# Substitutions in a nanobody designed against a DUF4296 domain-containing protein

The target was a DUF4296 domain-containing protein from a Bacteroidales bacterium.

Target sequence: MKNVLLIIVLFSFLSCSKKETTNKDIIPKENLSEIIADIQKAQALVNLKKDSNMTVRNLRLTDYNKEILKKHNVSEDKYNKSIDFYSSNQKEFSILLEMVSKKLK

Starting nanobody, numbered sequentially: QVQLVESGGGLVQAGGSLRLSCAASRSGIIPVQMGWYRQAPGKQRELVADISFNGGTNYADSVKGRFTIARDNAKNTAYLQMNSLKPEDTAVYYCNAYTLRVGEPELWGQGTQVTVSS

Structure prediction before any mutation:
Amino acid sequence: MKNVLLIIVLFSFLSCSKKETTNKDIIPKENLSEIIADIQKAQALVNLKKDSNMTVRNLRLTDYNKEILKKHNVSEDKYNKSIDFYSSNQKEFSILLEMVSKKLK
Amino acid sequence: QVQLVESGGGLVQAGGSLRLSCAASRSGIIPVQMGWYRQAPGKQRELVADISFNGGTNYADSVKGRFTIARDNAKNTAYLQMNSLKPEDTAVYYCNAYTLRVGEPELWGQGTQVTVSS
């Protein structure tokens, strides 16, 4: 059955190259834009407090960011790697930020 | 580690102009926002202007119409054009930037003195 063996070999190739490397370490752009929008909203809430103590402001941002990442079931490392990946390409970064801007309206 | 390199301060007479520059030195990491704060003796540090990667700007009321912020994303550099300078603009001007990474502090330059004489 030559055709069946060829199909199995092709699926094995496709299975091995299921973009596992690219998808595993990088958050898809749409999902990442939702996370960034949540972080930007948290930053806006902290800024409205008008707290002049930078240490207190940073601690509040840290707490909000932890809860946002937990809500989206992503690690800080995966989030930061995804930011680095998209921000290394100006066109892709601009697209990502435009998606975020639409979510903040 | 990203560093901010500031330039362009100095002494100028009232009504004059200065242009500040701020370059983010680390390649491959693009700040989502860059801008300037200023601090005069005896005053709190205040926002002057900022600009996002996509070009959105924000200005303090005291500088609107006189100052213009711009950004060259290819060079990761922001520029503050300060026109119609007043003695009240005298301050140390600090470049500020941040990325969208979490767990890292925002970045600050060393500051550059701007002195506007009457």
């Amino acid at each position: 059955m030559k055709n069946v063996l060829l199909i199995i070999v092709l699926f094995s190739f496709l299975s091995c190259s299921k973009k596992e490397t690219t998808n595993k370490d990088i958050i898809p752009k749409e999902n990442l834009s939702e996370i960034i929008a949540d972080i930007q909203k948290a930053q806006a809430l902290v800024n409205l407090k008008k707290d002049s103590n930078m240490t207190v402001r940073n601690l509040r941002l840290t707490d909000y960011n932890k809860e946002i990442l937990k809500k989206h079931n992503v690690s800080e490392d995966k989030y930061n790697k995804s930011i680095d990946f998209y921000s290394s390409n100006q066109k892709e970064f601009s697209i990502l930020l435009e998606m975020v801007s639409k979510k903040l309206k | 580690q990203v560093q901010l390199v500031e330039s362009g301060g100095g002494l100028v007479q009232a009504g004059g102009s200065l242009r500040l520059s701020c370059a983010a030195s680390r390649s491959g990491i693009i700040p989502v926002q860059m801008g300037w704060y200023r601090q005069a003796p005896g005053k709190q540090r205040e926002l002057v202007a900022d600009i996002s990667f996509n070009g959105g700007t924000n200005y303090a009321d005291s500088v609107k119409g006189r100052f213009t912020i711009a950004r060259d994303n290819a060079k990761n550099t922001a520029y503050l054009q300060m026109n119609s300078l007043k003695p009240e603009d005298t301050a140390v001007y600090y470049c500020n930037a941040y990325t969208l990474r979490v767990g890292e502090p925002e970045l600050w330059g060393q500051g550059t003195q701007v002195t506007v004489s009457s």

All structures, and all gains, losses and neutral effects described here, were computational estimates rather than measurements.

## Trial 1. I30S and V32P

In CDR1, I30 lay against target S87, Q90 and F93, and V32 against target L97. Following I30S and V32P, the binder was predicted to bind about as tightly as the parent sequence, which was retained. S30 kept only F93, while P32 reached both F93 and L97, so opposing effects may have cancelled.

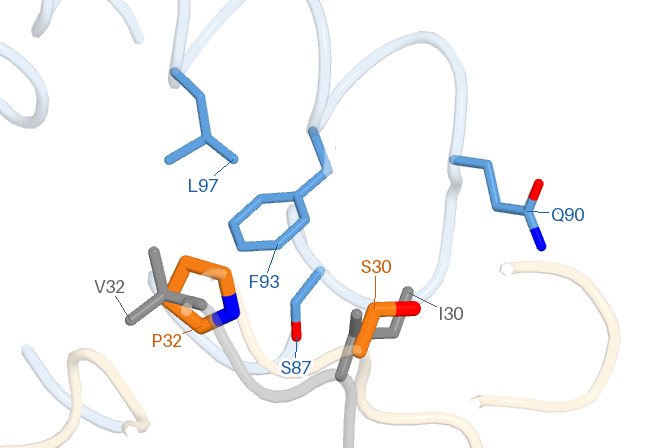
I30S and V32P, with old side chains in gray, new ones in orange, and target S87, Q90, F93 and L97 in blue. Throughout, dashed lines are the polar contacts of just the one model drawn; the text counts only contacts that most of the models share.

## Trial 2. I29P

I29 in CDR1 rested on target D84. Predicted affinity after I29P improved, and the variant became the parent sequence. P29 only grazed target D84 and S87, so contacts did not explain the gain; proline may have stiffened the loop.

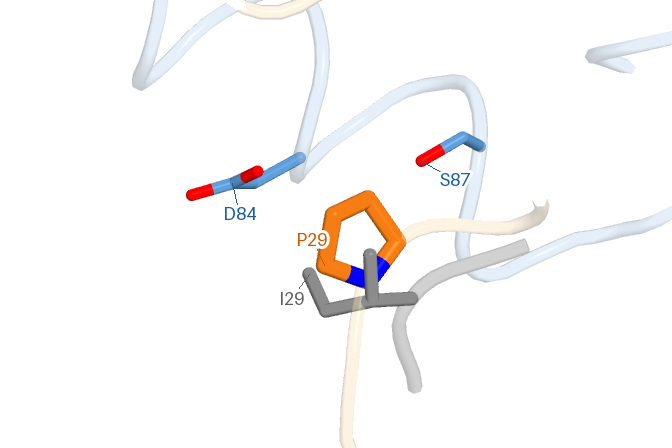
I29P beside target D84 and S87.

## Trial 3. E106Q

E106 in CDR3 formed a salt bridge with target R57. With E106Q introduced, computed affinity held roughly steady, and the parent sequence was kept. Neutral Q106 had no lasting target contact, suggesting that the salt bridge contributed little.

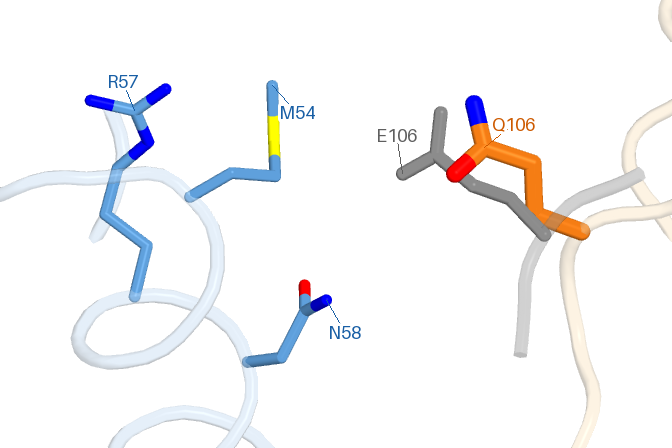
E106Q near target M54, R57 and N58.

## Trial 4. F53M

F53 in CDR2 covered target Q90, F93, S94 and L97. Adding F53M was expected to make binding weaker, and it was discarded. M53 lost Q90, as did the backbone hydrogen bond from framework N73. A flexible chain probably filled this broad, partly hydrophobic patch less well than a flat ring.

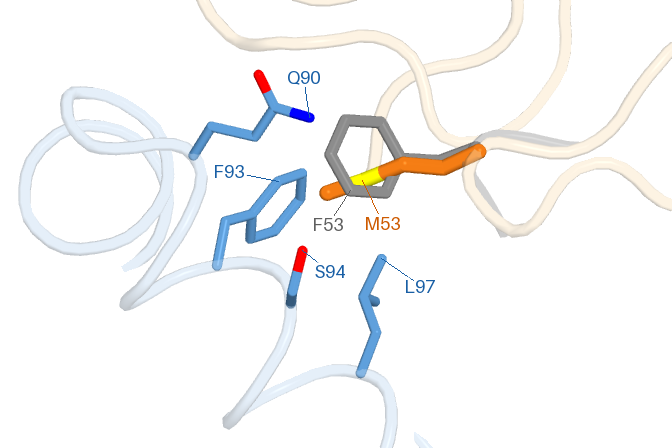
F53M with target Q90, F93, S94 and L97.

## Trial 5. F53L and V102Y

F53L was paired with V102Y in CDR3, where valine contacted target N65, E76 and Y79 and made a backbone hydrogen bond to N80. Following both substitutions, the binder was predicted to bind far less tightly, and neither was kept. Y102 added contact with target L69 and a hydrogen bond to E76, but L53 lost target Q90 and S94. Either the missing ring at 53 or the added bulk at 102 could have been responsible.

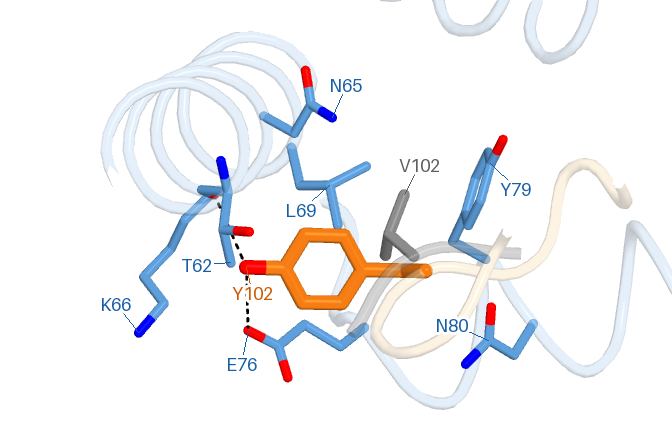
V102Y among target N65, L69, E76, Y79 and N80.

## Trial 6. F53S, Y98A and R101K

F53S was combined with Y98A and R101K in CDR3. Y98 touched target Q43, while R101 lay along target N80 and I83 and formed a salt bridge with D84. Modelled affinity after these substitutions was reduced, and the parent sequence stood. K101 preserved the salt bridge, whereas S53 only brushed target L97 and A98 only brushed Q43. Removing the aromatic rings was thus the likelier cause.

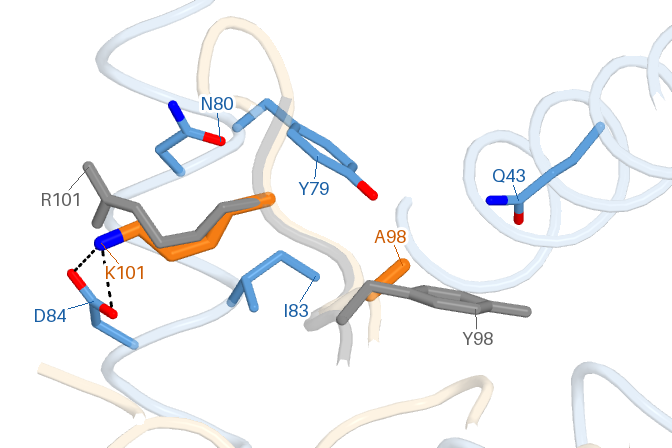
R101K and Y98A with target Q43, N80, I83 and D84.

## Trial 7. P29V, I30Y and R101S

P29 sat loosely by target D84 and S87, I30 contacted target S87, Q90 and F93, and R101 paired with D84. With P29V, I30Y and R101S introduced, predicted affinity fell, and all were dropped. V29 made no persistent contact, Y30 lost Q90, and S101 merely skimmed target N65. Loss of the salt bridge plausibly contributed, although it was not isolated.

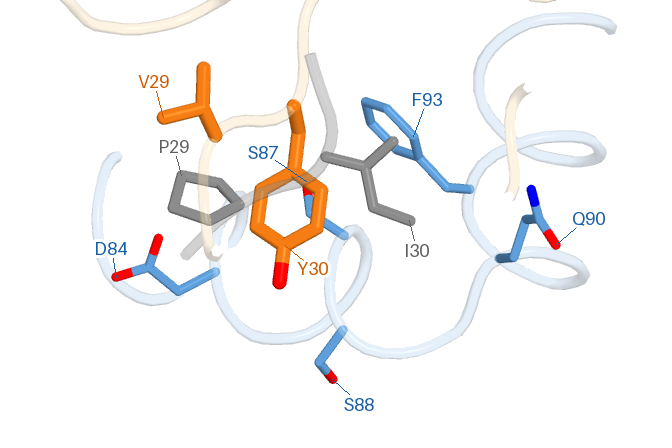
I30Y and P29V near target D84, S87, Q90 and F93.

## Trial 8. F53T and V102T

Threonine replaced both F53, on the patch around target F93, and V102, beside target N65, E76 and Y79. Adding F53T and V102T was expected to make binding much weaker, so the parent sequence remained. T102 kept its neighbours and gained hydrogen bonds to target E76 and N80, but T53 disengaged. The new bonds apparently could not offset the lost hydrophobic contact.

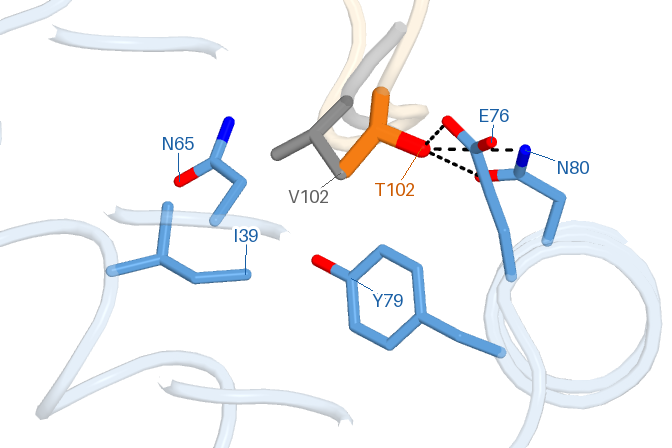
V102T with target N65, E76, Y79 and N80, the old binder overlaid on the new pose.

## Trial 9. G28N and I30S

G28 in CDR1 had no stable target contact, while I30 met target S87, Q90 and F93. Following G28N and I30S, the binder was predicted to bind more tightly, and both were carried forward. N28 remained unengaged, S30 retained only F93, and binder N54 settled against target S94. These contacts did not readily explain the gain, which may have reflected loop conformation.

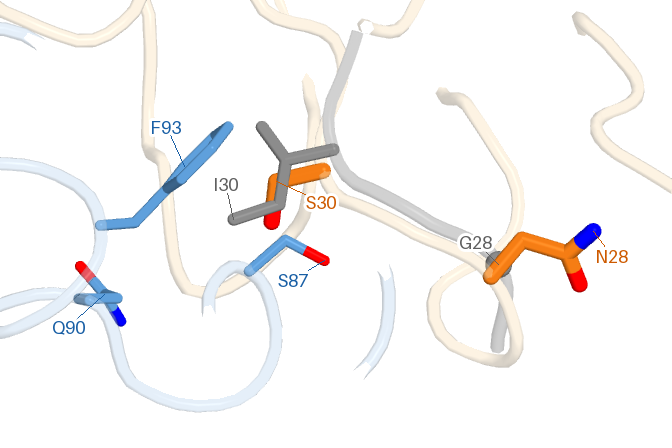
I30S and G28N near target S87, Q90 and F93.

## Trial 10. V32P

V32, which contacted target L97, was this time replaced alone. Computed affinity after V32P was greatly reduced, and valine was kept. P32 made only glancing contact with target F93 and L97, and binder N54 no longer nestled against target S94. Proline may have distorted this version of the loop, although it had been tolerated alongside I30S in trial 1.

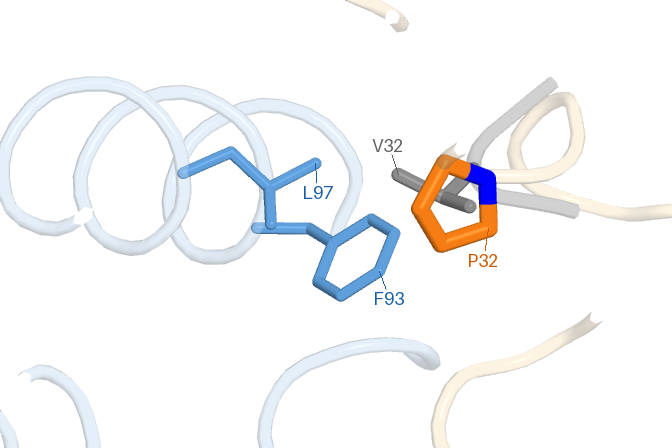
V32P beside target F93 and L97.

## Trial 11. P29I, N54L and G56S

P29 now rested on target D84. In CDR2, N54 hydrogen-bonded to target S94, and G56 had no regular contact. With P29I, N54L and G56S introduced, predicted affinity rose, giving a new parent sequence.

L54 traded the hydrogen bonds for contact with target S94, L97 and E98, while I29 stayed on D84 and S56 remained free. Binder S30 gained a backbone hydrogen bond with target S87, V32 reached target F93, and R101 lay closer against D84. Wider hydrophobic coverage was a plausible reason, but no substitution could be credited alone.

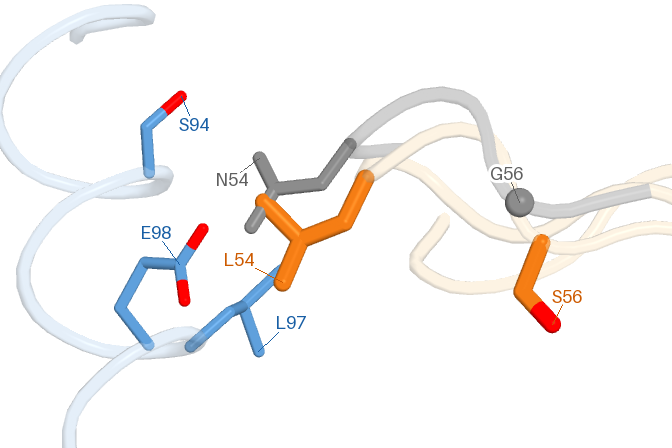
N54L and G56S with target S94, L97 and E98.

## Trial 12. V32P

V32 now spanned target F93 and L97. Adding V32P to this parent sequence was expected to make binding weaker, and it was not adopted. P32 kept F93 but lost L97, suggesting that valine better fitted this hydrophobic pair in the current loop.

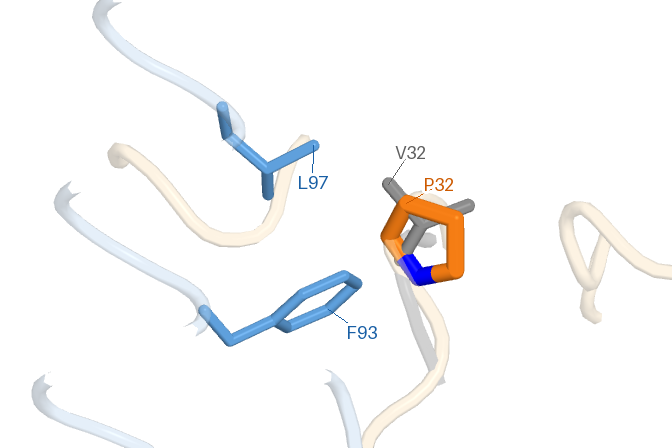
V32P against target F93 and L97.

## Trial 13. F53L, L100M and R101W

F53 covered the patch around target F93, and R101 paired with target D84. L100 in CDR3 sat among target I36, I83 and F93, with a backbone hydrogen bond to Y79. Following F53L, L100M and R101W, the binder was predicted to bind far less tightly, and the set was rejected.

M100 additionally reached target L97, but L53 retained only L97, and W101 offered a hydrogen bond in place of the salt bridge. The binder moved, breaking CDR1 contacts with target D84 and S87. These combined losses probably outweighed the new contacts.

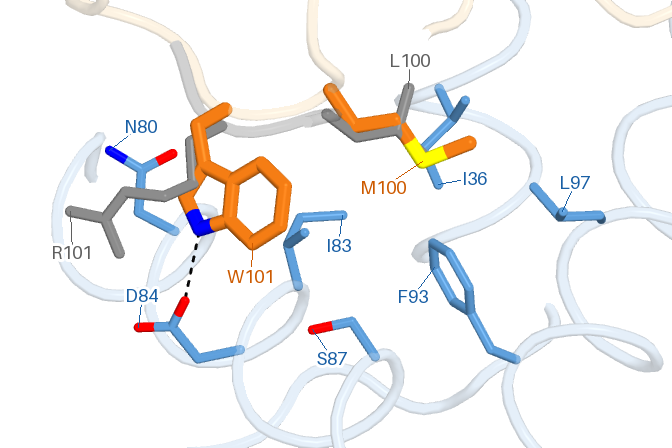
L100M and R101W with target I36, I83, D84, F93 and L97.

## Trial 14. N28S and P31S

In CDR1, N28 lightly touched target S87 and S88, and P31 lightly touched target F93. Modelled affinity after N28S and P31S was sharply reduced, and neither was retained. S28 only brushed S87, S31 lost contact, and the binder repositioned, separating I29 from target D84 and S30 from S87. One or both original residues may have supported the loop's shape.

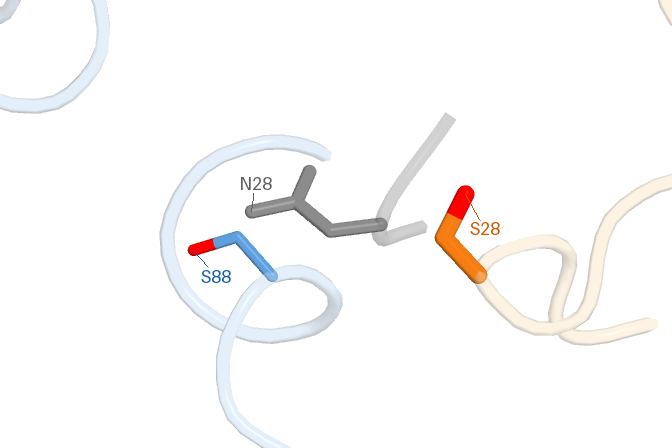
N28S near target S88.

## Trial 15. E106D

E106 had no sustained target contact in this parent sequence. With E106D introduced, predicted affinity was essentially unchanged, and glutamate was kept. D106 was likewise unengaged, consistent with a peripheral position. Hydrogen bonds appeared elsewhere, to target Q90 and E76, without evident benefit.

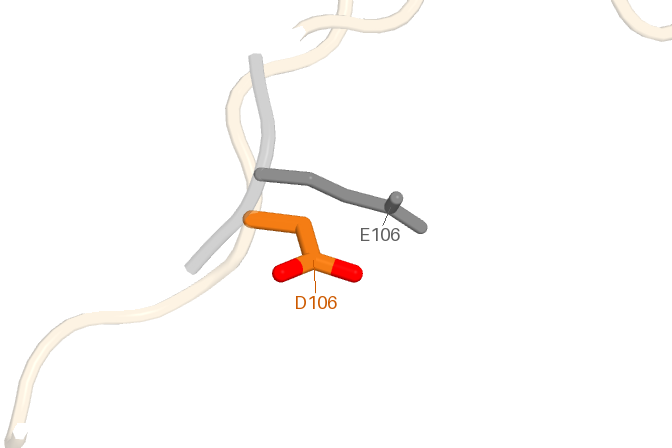
E106D, with no target residue close enough to be drawn.

## Trial 16. L54F and R101P

L54 contacted target S94, L97 and E98, and R101 lay along target N80, I83 and its salt-bridge partner D84. Adding L54F and R101P was expected to make binding much weaker, and both were discarded. F54 lost S94, P101 kept only I83, and the binder reoriented, releasing CDR1 from D84 and S87. Proline removed the charge and may have strained CDR3, though its effect was not separated from that of L54F.

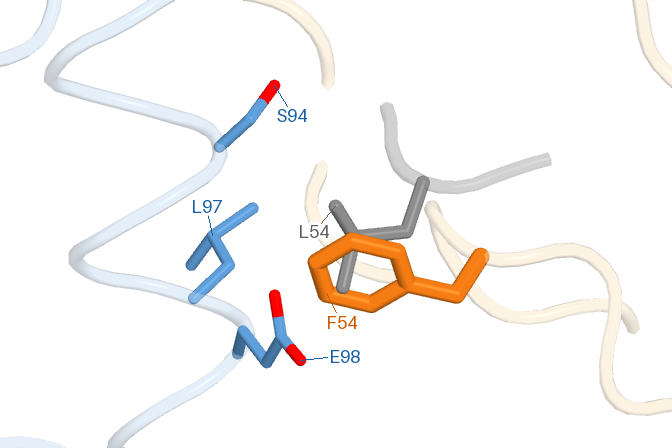
L54F with target S94, L97 and E98.

## Final design and preferences of the target

The best design came from trial 11 and carried G28N, I30S, N54L and G56S, with position 29 restored to isoleucine. Its interface was modelled with confidence, and it was predicted to bind far more tightly than the starting nanobody.

Final sequence: QVQLVESGGGLVQAGGSLRLSCAASRSNISPVQMGWYRQAPGKQRELVADISFLGSTNYADSVKGRFTIARDNAKNTAYLQMNSLKPEDTAVYYCNAYTLRVGEPELWGQGTQVTVSS

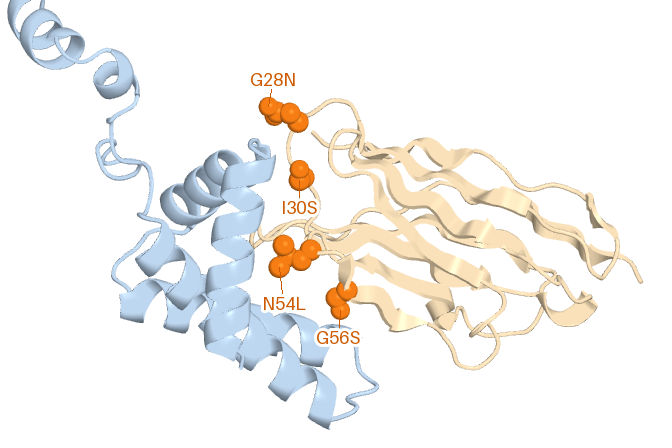
The final complex, with the target in pale blue, the binder in pale orange and side chains differing from the start as orange spheres.

The predictions favored hydrophobic coverage of the helical surface around target F93 and L97, using phenylalanine at binder position 53, valine at 32 and leucine at 54. Every variant lacking F53 fared worse, although only F53M was tested alone. In CDR3, the favored design kept L100 against target I36, I83 and F93, a positive side chain at 101 opposite target D84, and a compact valine at 102 beside target Y79. In CDR1, it placed a small serine at 30, hydrogen-bonded to the backbone of target S87, and retained N28 and P31. Position 106 tolerated conservative changes.

The predictions argued against removing the ring at 53 and against proline at 32 in the later loops. Less certainly, because these changes came in combinations, they disfavored losing the charge at 101 or replacing N28 and P31 with serine. Added hydrogen bonds at 102 did not rescue designs that had lost F53.